Scientist: The surface this minibinder covers is a stretch of helices on a hemerythrin family protein from Aquificaceae, with aromatic and aliphatic side chains among charged ones.

The target is: MDKDHQRLVELLNKVYELLREGKSSEAEEFFSKELVAWVEYHLAREEKFMQAIGYPEFERHKKAHENFRKVILDLLPHVEKGDHHAFRESLALAWGWLAGHIAKVDKKYGEFARERGLIA

The starting binder is: QRLSARERRDLSRALAELGRMLDSSEGYSSAEIIARARELMRRFSPEKVALAGIEYYRYLASQ

This is the structural model for those sequences.
């Protein structure tokens, strides 16, 4: 899980670098392709892990994942067509998700697993 | 570029709010969440939002 989070930070840093260089189209293409795929990969791995360790809040977290998927799926067709507003909204939501869910939720179920001796 | 102290505070609060809205099982439609993100992006460039996000995530990870 920590390696997944480091990869996410690297991907988002690249989006930042492309934007700072004025390469908006390139940033949008990278974001829609690499970041969205990473989110789906990570969410699936996280759900499998929480289910495997018997995490009590699994169903609530799965619903939060479904909410995020729904929002991104509403925006993604527009980003793929080059809608700069949809890209900007998606970027803010990805960062909000990272700050509000990934940083918080991953910490909680990791603490639960350590308390049960399932991980170090 | 750098974020002013006010920009950093405003952006981190807004990003945290978006995260809470996404995490809520009951209160918000996709349209409402997207509208809040739209409000944020009217005030700040994508570059500043990305920078604030990087800084805020690193802060949370250090706790």

How do they meet?

Colleague: The structures and binding effects here all come from computation, not experiment. The binder's first helix lays L15, L18 and L22 against target W95, A92 and F68/W97, respectively. Its second gathers S30, I33 and I34 around target V71, while its third reaches target Y16, V9 and A99.

Scientist: What does L15→N/L40→W/G53→L/Y57→M do to the binder?

Colleague: Computed binding goes down. Binder N15 adds hydrogen bonds to the target backbone, L53 reaches target L12, A94 and W95, and M57 loses the tyrosine's contacts with target L98 and A103. The whole binder shifts, and no single mutation can be blamed.

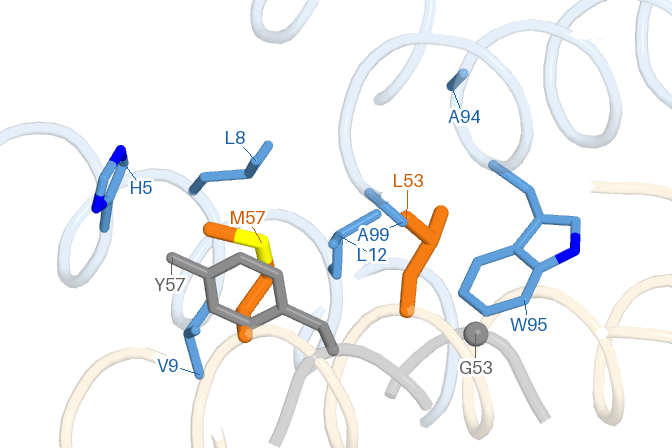
Y57→M/G53→L near target V9, L12 and W95, with old side chains gray, new ones orange and target residues blue. Here and below, any dashes link polar atoms that lie close in one sampled model; the text counts only contacts that most of the models share.

Scientist: And M41→I/Y56→F, again from the start?

Colleague: That pair is predicted to destabilize the complex. Binder residue 41 trades target A92 for H85 and E89, while F56 still meets target A99. Branched isoleucine may fit less well than flexible methionine.

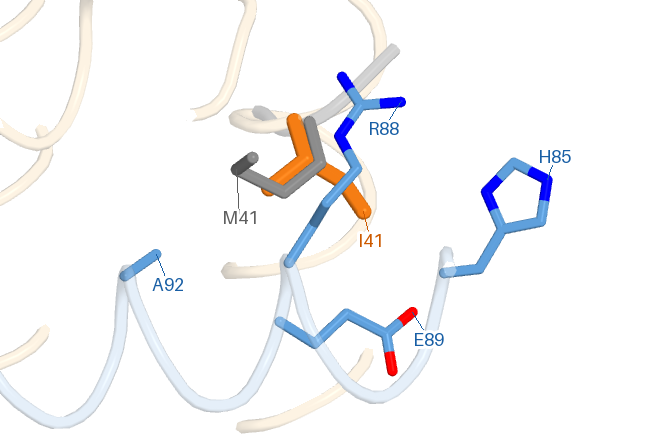
M41→I beside target H85, R88, E89 and A92.

Scientist: What about S30→N/I34→M?

Colleague: This design is far less likely to bind, by the model. Both original residues rest on target V71, and longer side chains might crowd it, but there is no reliable placement to inspect.

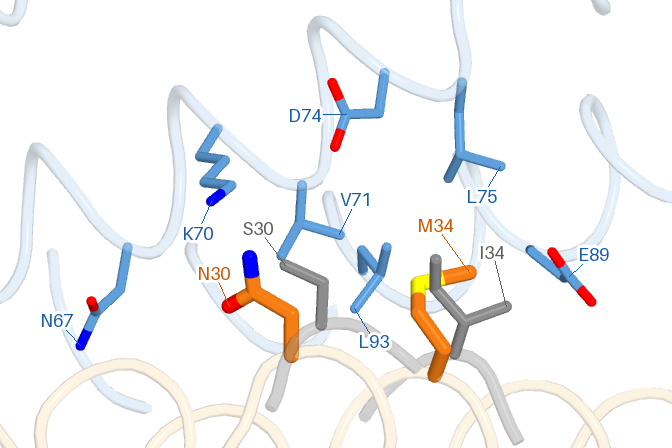
I34→M/S30→N around target V71, D74 and L75.

Scientist: How does L18→F/L22→Q/R38→P/L51→H fare?

Colleague: Computed binding drops sharply, leaving the binder's position uncertain. Proline cannot keep binder R38's salt bridge to target E89 and may distort the second helix. Two leucines that lay against target aromatic rings also give way to polar residues.

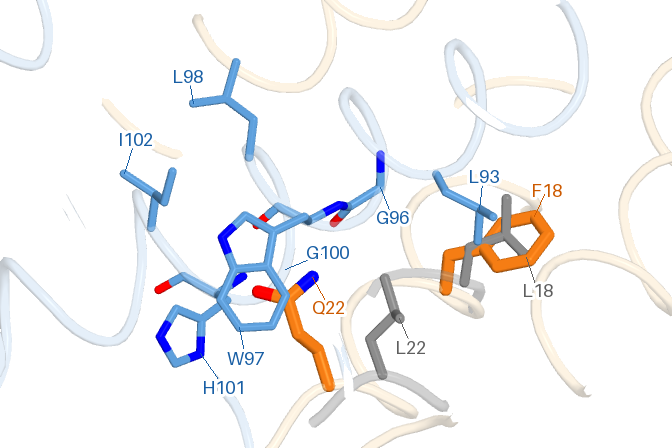
L22→Q/L18→F, laid onto the earlier design's pose, near target L93, G96 and W97.

Scientist: And L22→K/R58→H?

Colleague: It is computed to be probably unfavorable. Binder K22 still lies against target F68 and W97, a greasy setting that may suit a charge poorly. Binder residue 58 makes no lasting contact either way.

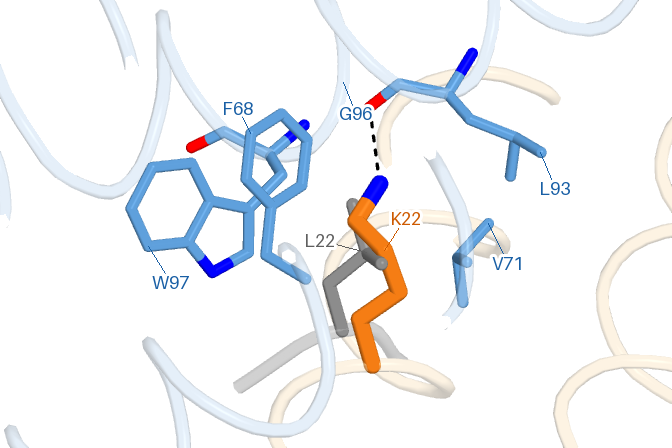
L22→K beside target F68 and W97.

Scientist: What happens with Q1→I/I34→L?

Colleague: It is predicted to destabilize the complex greatly, and no dependable arrangement emerges. Binder Q1 has no stable contact, whereas I34 touches target V71 and L75, so side-chain shape at 34 may matter.

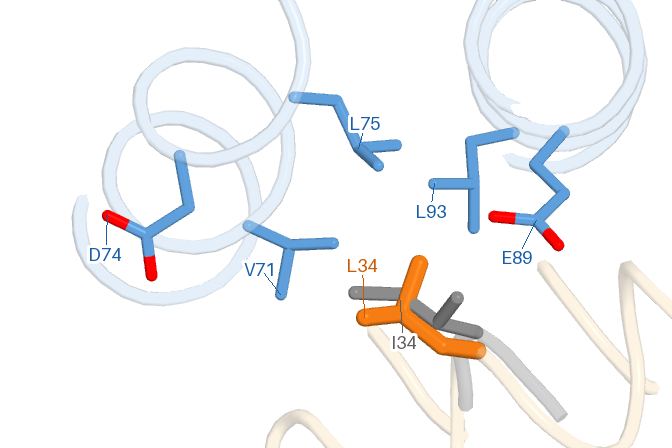
I34→L near target V71 and L75.

Scientist: What of G19→T/R38→N/M41→W/E47→W?

Colleague: Computed binding falls a long way. Binder T19 gains a hydrogen bond to target G96's backbone, and both tryptophans find contacts. However, N38 loses the salt bridge to target E89, and binder L15 and I54 leave target W95. Those losses may outweigh the gains.

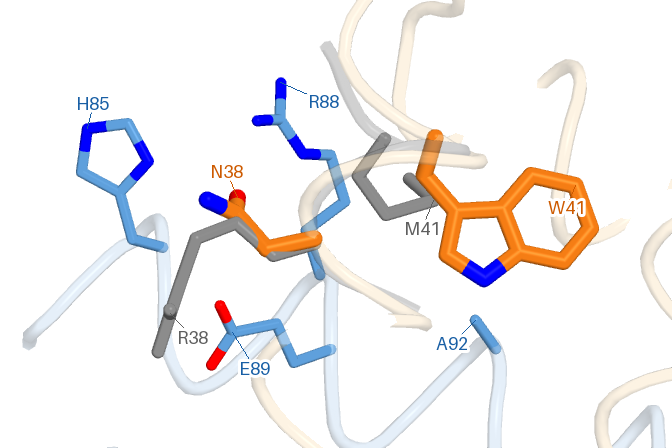
M41→W/R38→N beside target R88, E89 and A92.

Scientist: And L40→P/A50→R?

Colleague: Computed binding is essentially unchanged, so the start remains the best design so far. Binder R50 keeps target Y16, adds W95 and hydrogen-bonds to N13, but repulsion from target R20 may offset that. Binder L40 has little contact to lose.

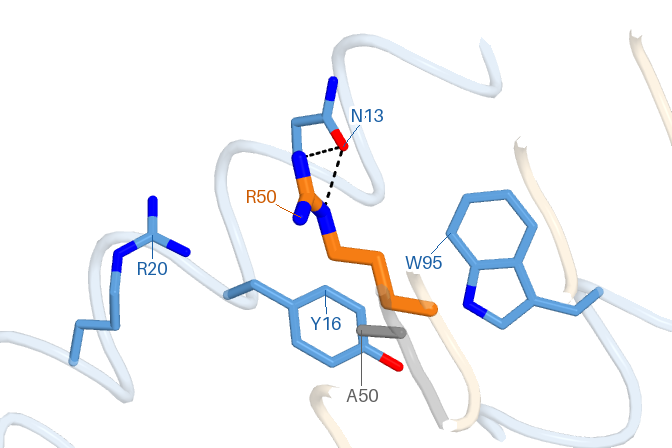
A50→R among target N13, Y16, R20 and W95.

Scientist: What does Q1→I/I34→M give?

Colleague: Computed binding goes down steeply, and the model cannot place the binder with confidence. All three designs replacing binder I34 fare badly, which suggests that isoleucine's shape suits target V71 and L75, although each carries a second mutation.

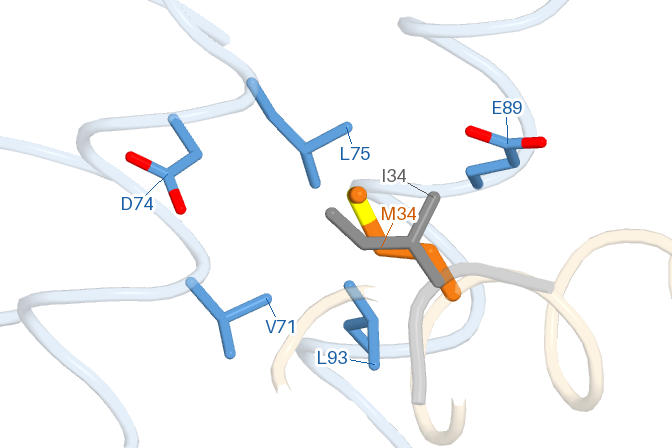
I34→M near target V71, D74 and L75.

Scientist: How about V49→L/L60→F?

Colleague: By the model, it is less likely to bind. In the binder's third helix, L49 gains contact with target L91, A92 and W95, while F60 exchanges target A99 for I102. These contacts don't explain the decline.

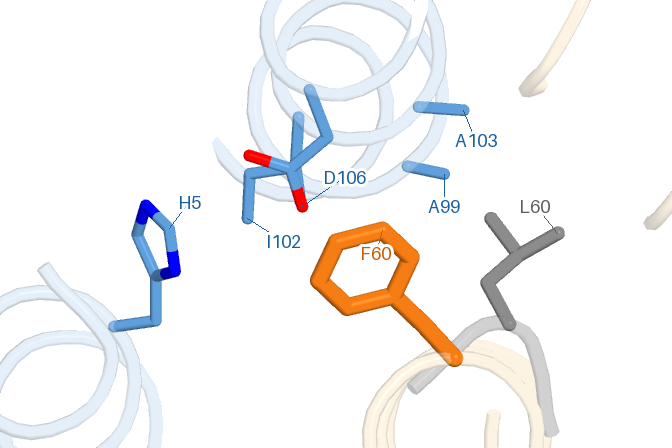
L60→F near target A99, I102 and A103.

Scientist: What comes of L15→M/L18→E/V49→A/Q63→R?

Colleague: The set is computed to be strongly unfavorable, with no trustworthy bound structure. One plausible cause is binder E18, which puts a charge where leucine covers target A92.

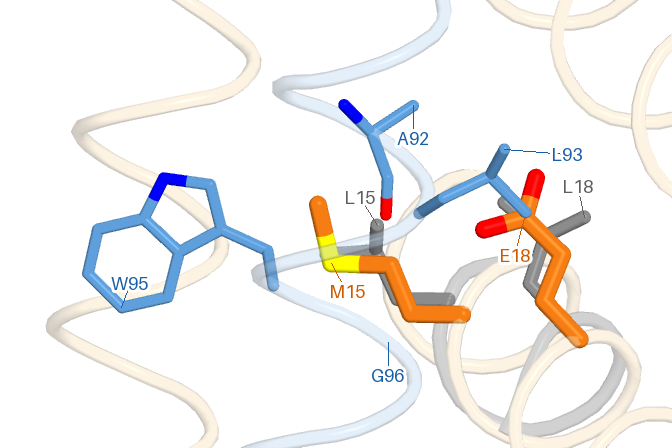
L15→M/L18→E near target A92, L93 and W95.

Scientist: And P46→L/I54→R?

Colleague: Computed binding goes up, and this becomes the best design so far, with both mutations carried forward. At the start of the binder's third helix, residue 46 trades target R88 for nonpolar L91. Binder R54 keeps contact with target W95 and hydrogen-bonds to target N13, which isoleucine's side chain cannot do. Either change could account for the gain.

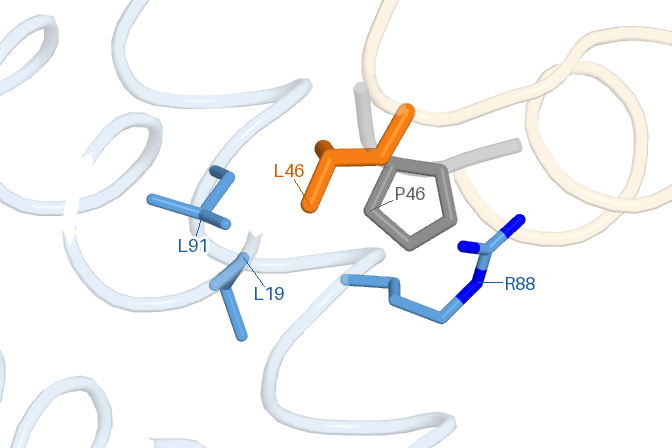
P46→L near target L19, R88 and L91.

Scientist: On that design, what does L18→Y/S45→L/L46→V/L60→K do?

Colleague: It is predicted to destabilize the complex severely, leaving the new contacts unknown. Binder L18 covers target A92 and L93, and binder L60 covers target A99 and A103. These nonpolar patches may accommodate a bulky tyrosine and a charged lysine poorly.

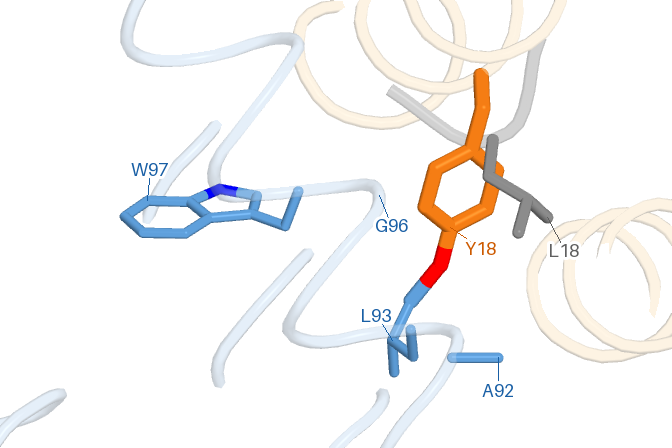
L18→Y beside target A92, L93, G96 and W97.

Scientist: What about I33→E/L40→K/V49→A/Y57→I?

Colleague: Binding becomes much less likely, by the model, which finds no convincing placement. Binder E33 brings a charge to the position facing target V71, A49 offers less surface to target A92, and I57 removes the ring resting on target H5, V9 and L98. Any of these might contribute.

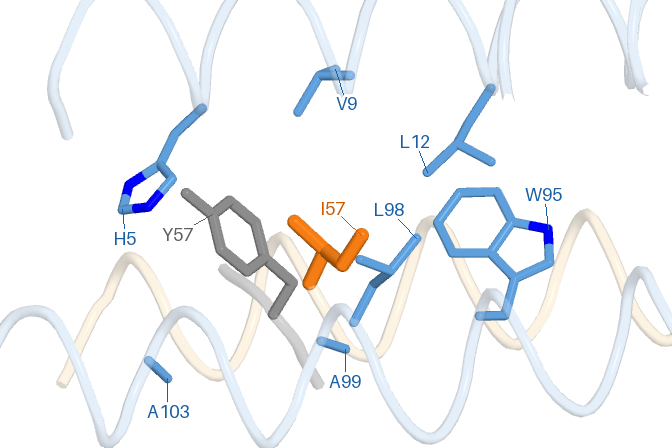
Y57→I near target H5, V9 and L98.

Scientist: How does L18→F/I33→V/Y57→L/L60→F fare?

Colleague: It is computed to be highly unfavorable. Binder V33 still meets target V71, but F18 exchanges target A92 for G96, L57 loses target H5, and F60 loses target A99. All four new side chains are hydrophobic, so fit seems to matter as well as greasiness.

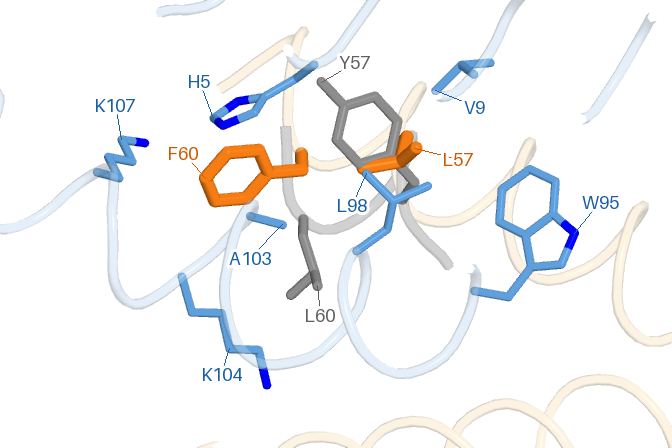
Y57→L/L60→F near target H5, V9, L98 and A103.

Scientist: And L15→F/A50→S/Y57→L/L60→K?

Colleague: Computed binding goes down by a wide margin, and the bound arrangement is unresolved. The binder again gives up Y57's ring against target V9 and L98 and takes a charge at 60, opposite target A99 and A103. Both are plausible causes, though neither is isolated.

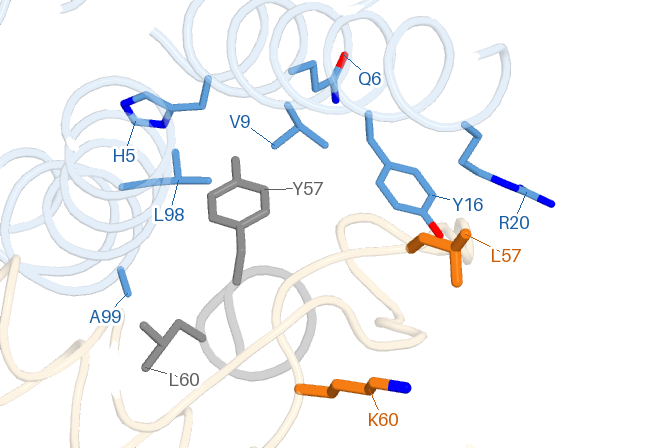
Y57→L/L60→K, laid onto the earlier design's pose, near target H5, V9, L98 and A99.

Scientist: What happens with L15→F/Y28→F/L46→P/Y56→L?

Colleague: This set is predicted to stabilize the complex and becomes the best design so far. Binder F15 keeps target W95 and adds A92, while the restored P46 now meets target L19 and F87. Binder F28 and L56 make no lasting contact, and R54 loses its hydrogen bond to target N13 and its contact with W95. The new packing at 15 and 46 may outweigh those losses, but F15 also appears in the previous design, so it is no guarantee alone.

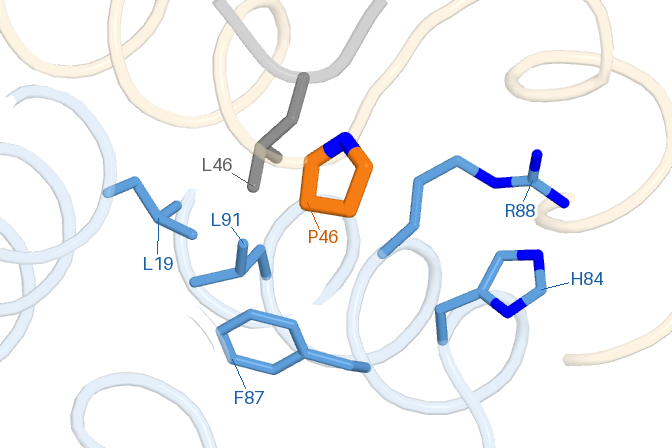
L46→P near target L19, F87 and L91.

Scientist: Which design is best overall?

Colleague: That last one: QRLSARERRDLSRAFAELGRMLDSSEGFSSAEIIARARELMRRFSPEKVALAGRELYRYLASQ

It differs from the start by L15→F/Y28→F/I54→R/Y56→L, with position 46 back to proline. Its computed binding is far better than the start's, and the interface is predicted with confidence.

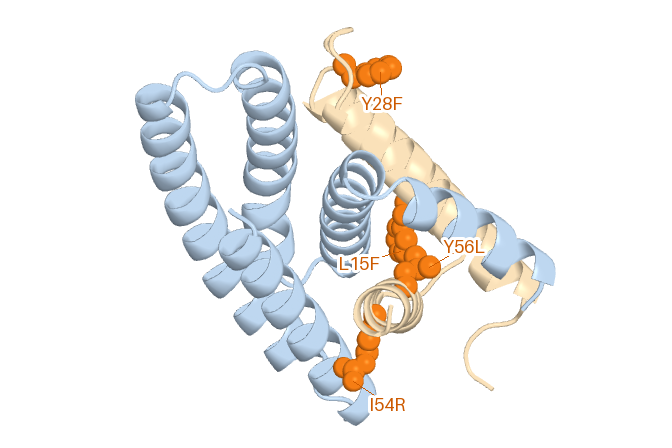
The whole final complex, with the target pale blue, the binder pale orange and the side chains that differ from the start as orange spheres.

Scientist: So what does this target want from a binder?

Colleague: The predictions favor a closely fitted hydrophobic face, though mutations come in groups and each position's role is an inference. The binder's first helix offers F15 to target A92 and W95, L18 to target A92 and L93, and L22 to target F68 and W97. Its second sets branched I33 and I34 on target V71, and flexible M41 on target R88 and A92. Its third places nonpolar P46 by target L19 and F87, and aromatic Y57 by target V9 and W95.

Around that face, the predictions favor complementary charges: binder D23, R38 and R54 pair with target K104, E89 and E17, respectively. They disfavor designs that put charges at binder 18, 22, 33 or 60, place large rings at 18 or 60, reshape I34, remove the ring at 57, or give up the salt bridge at 38.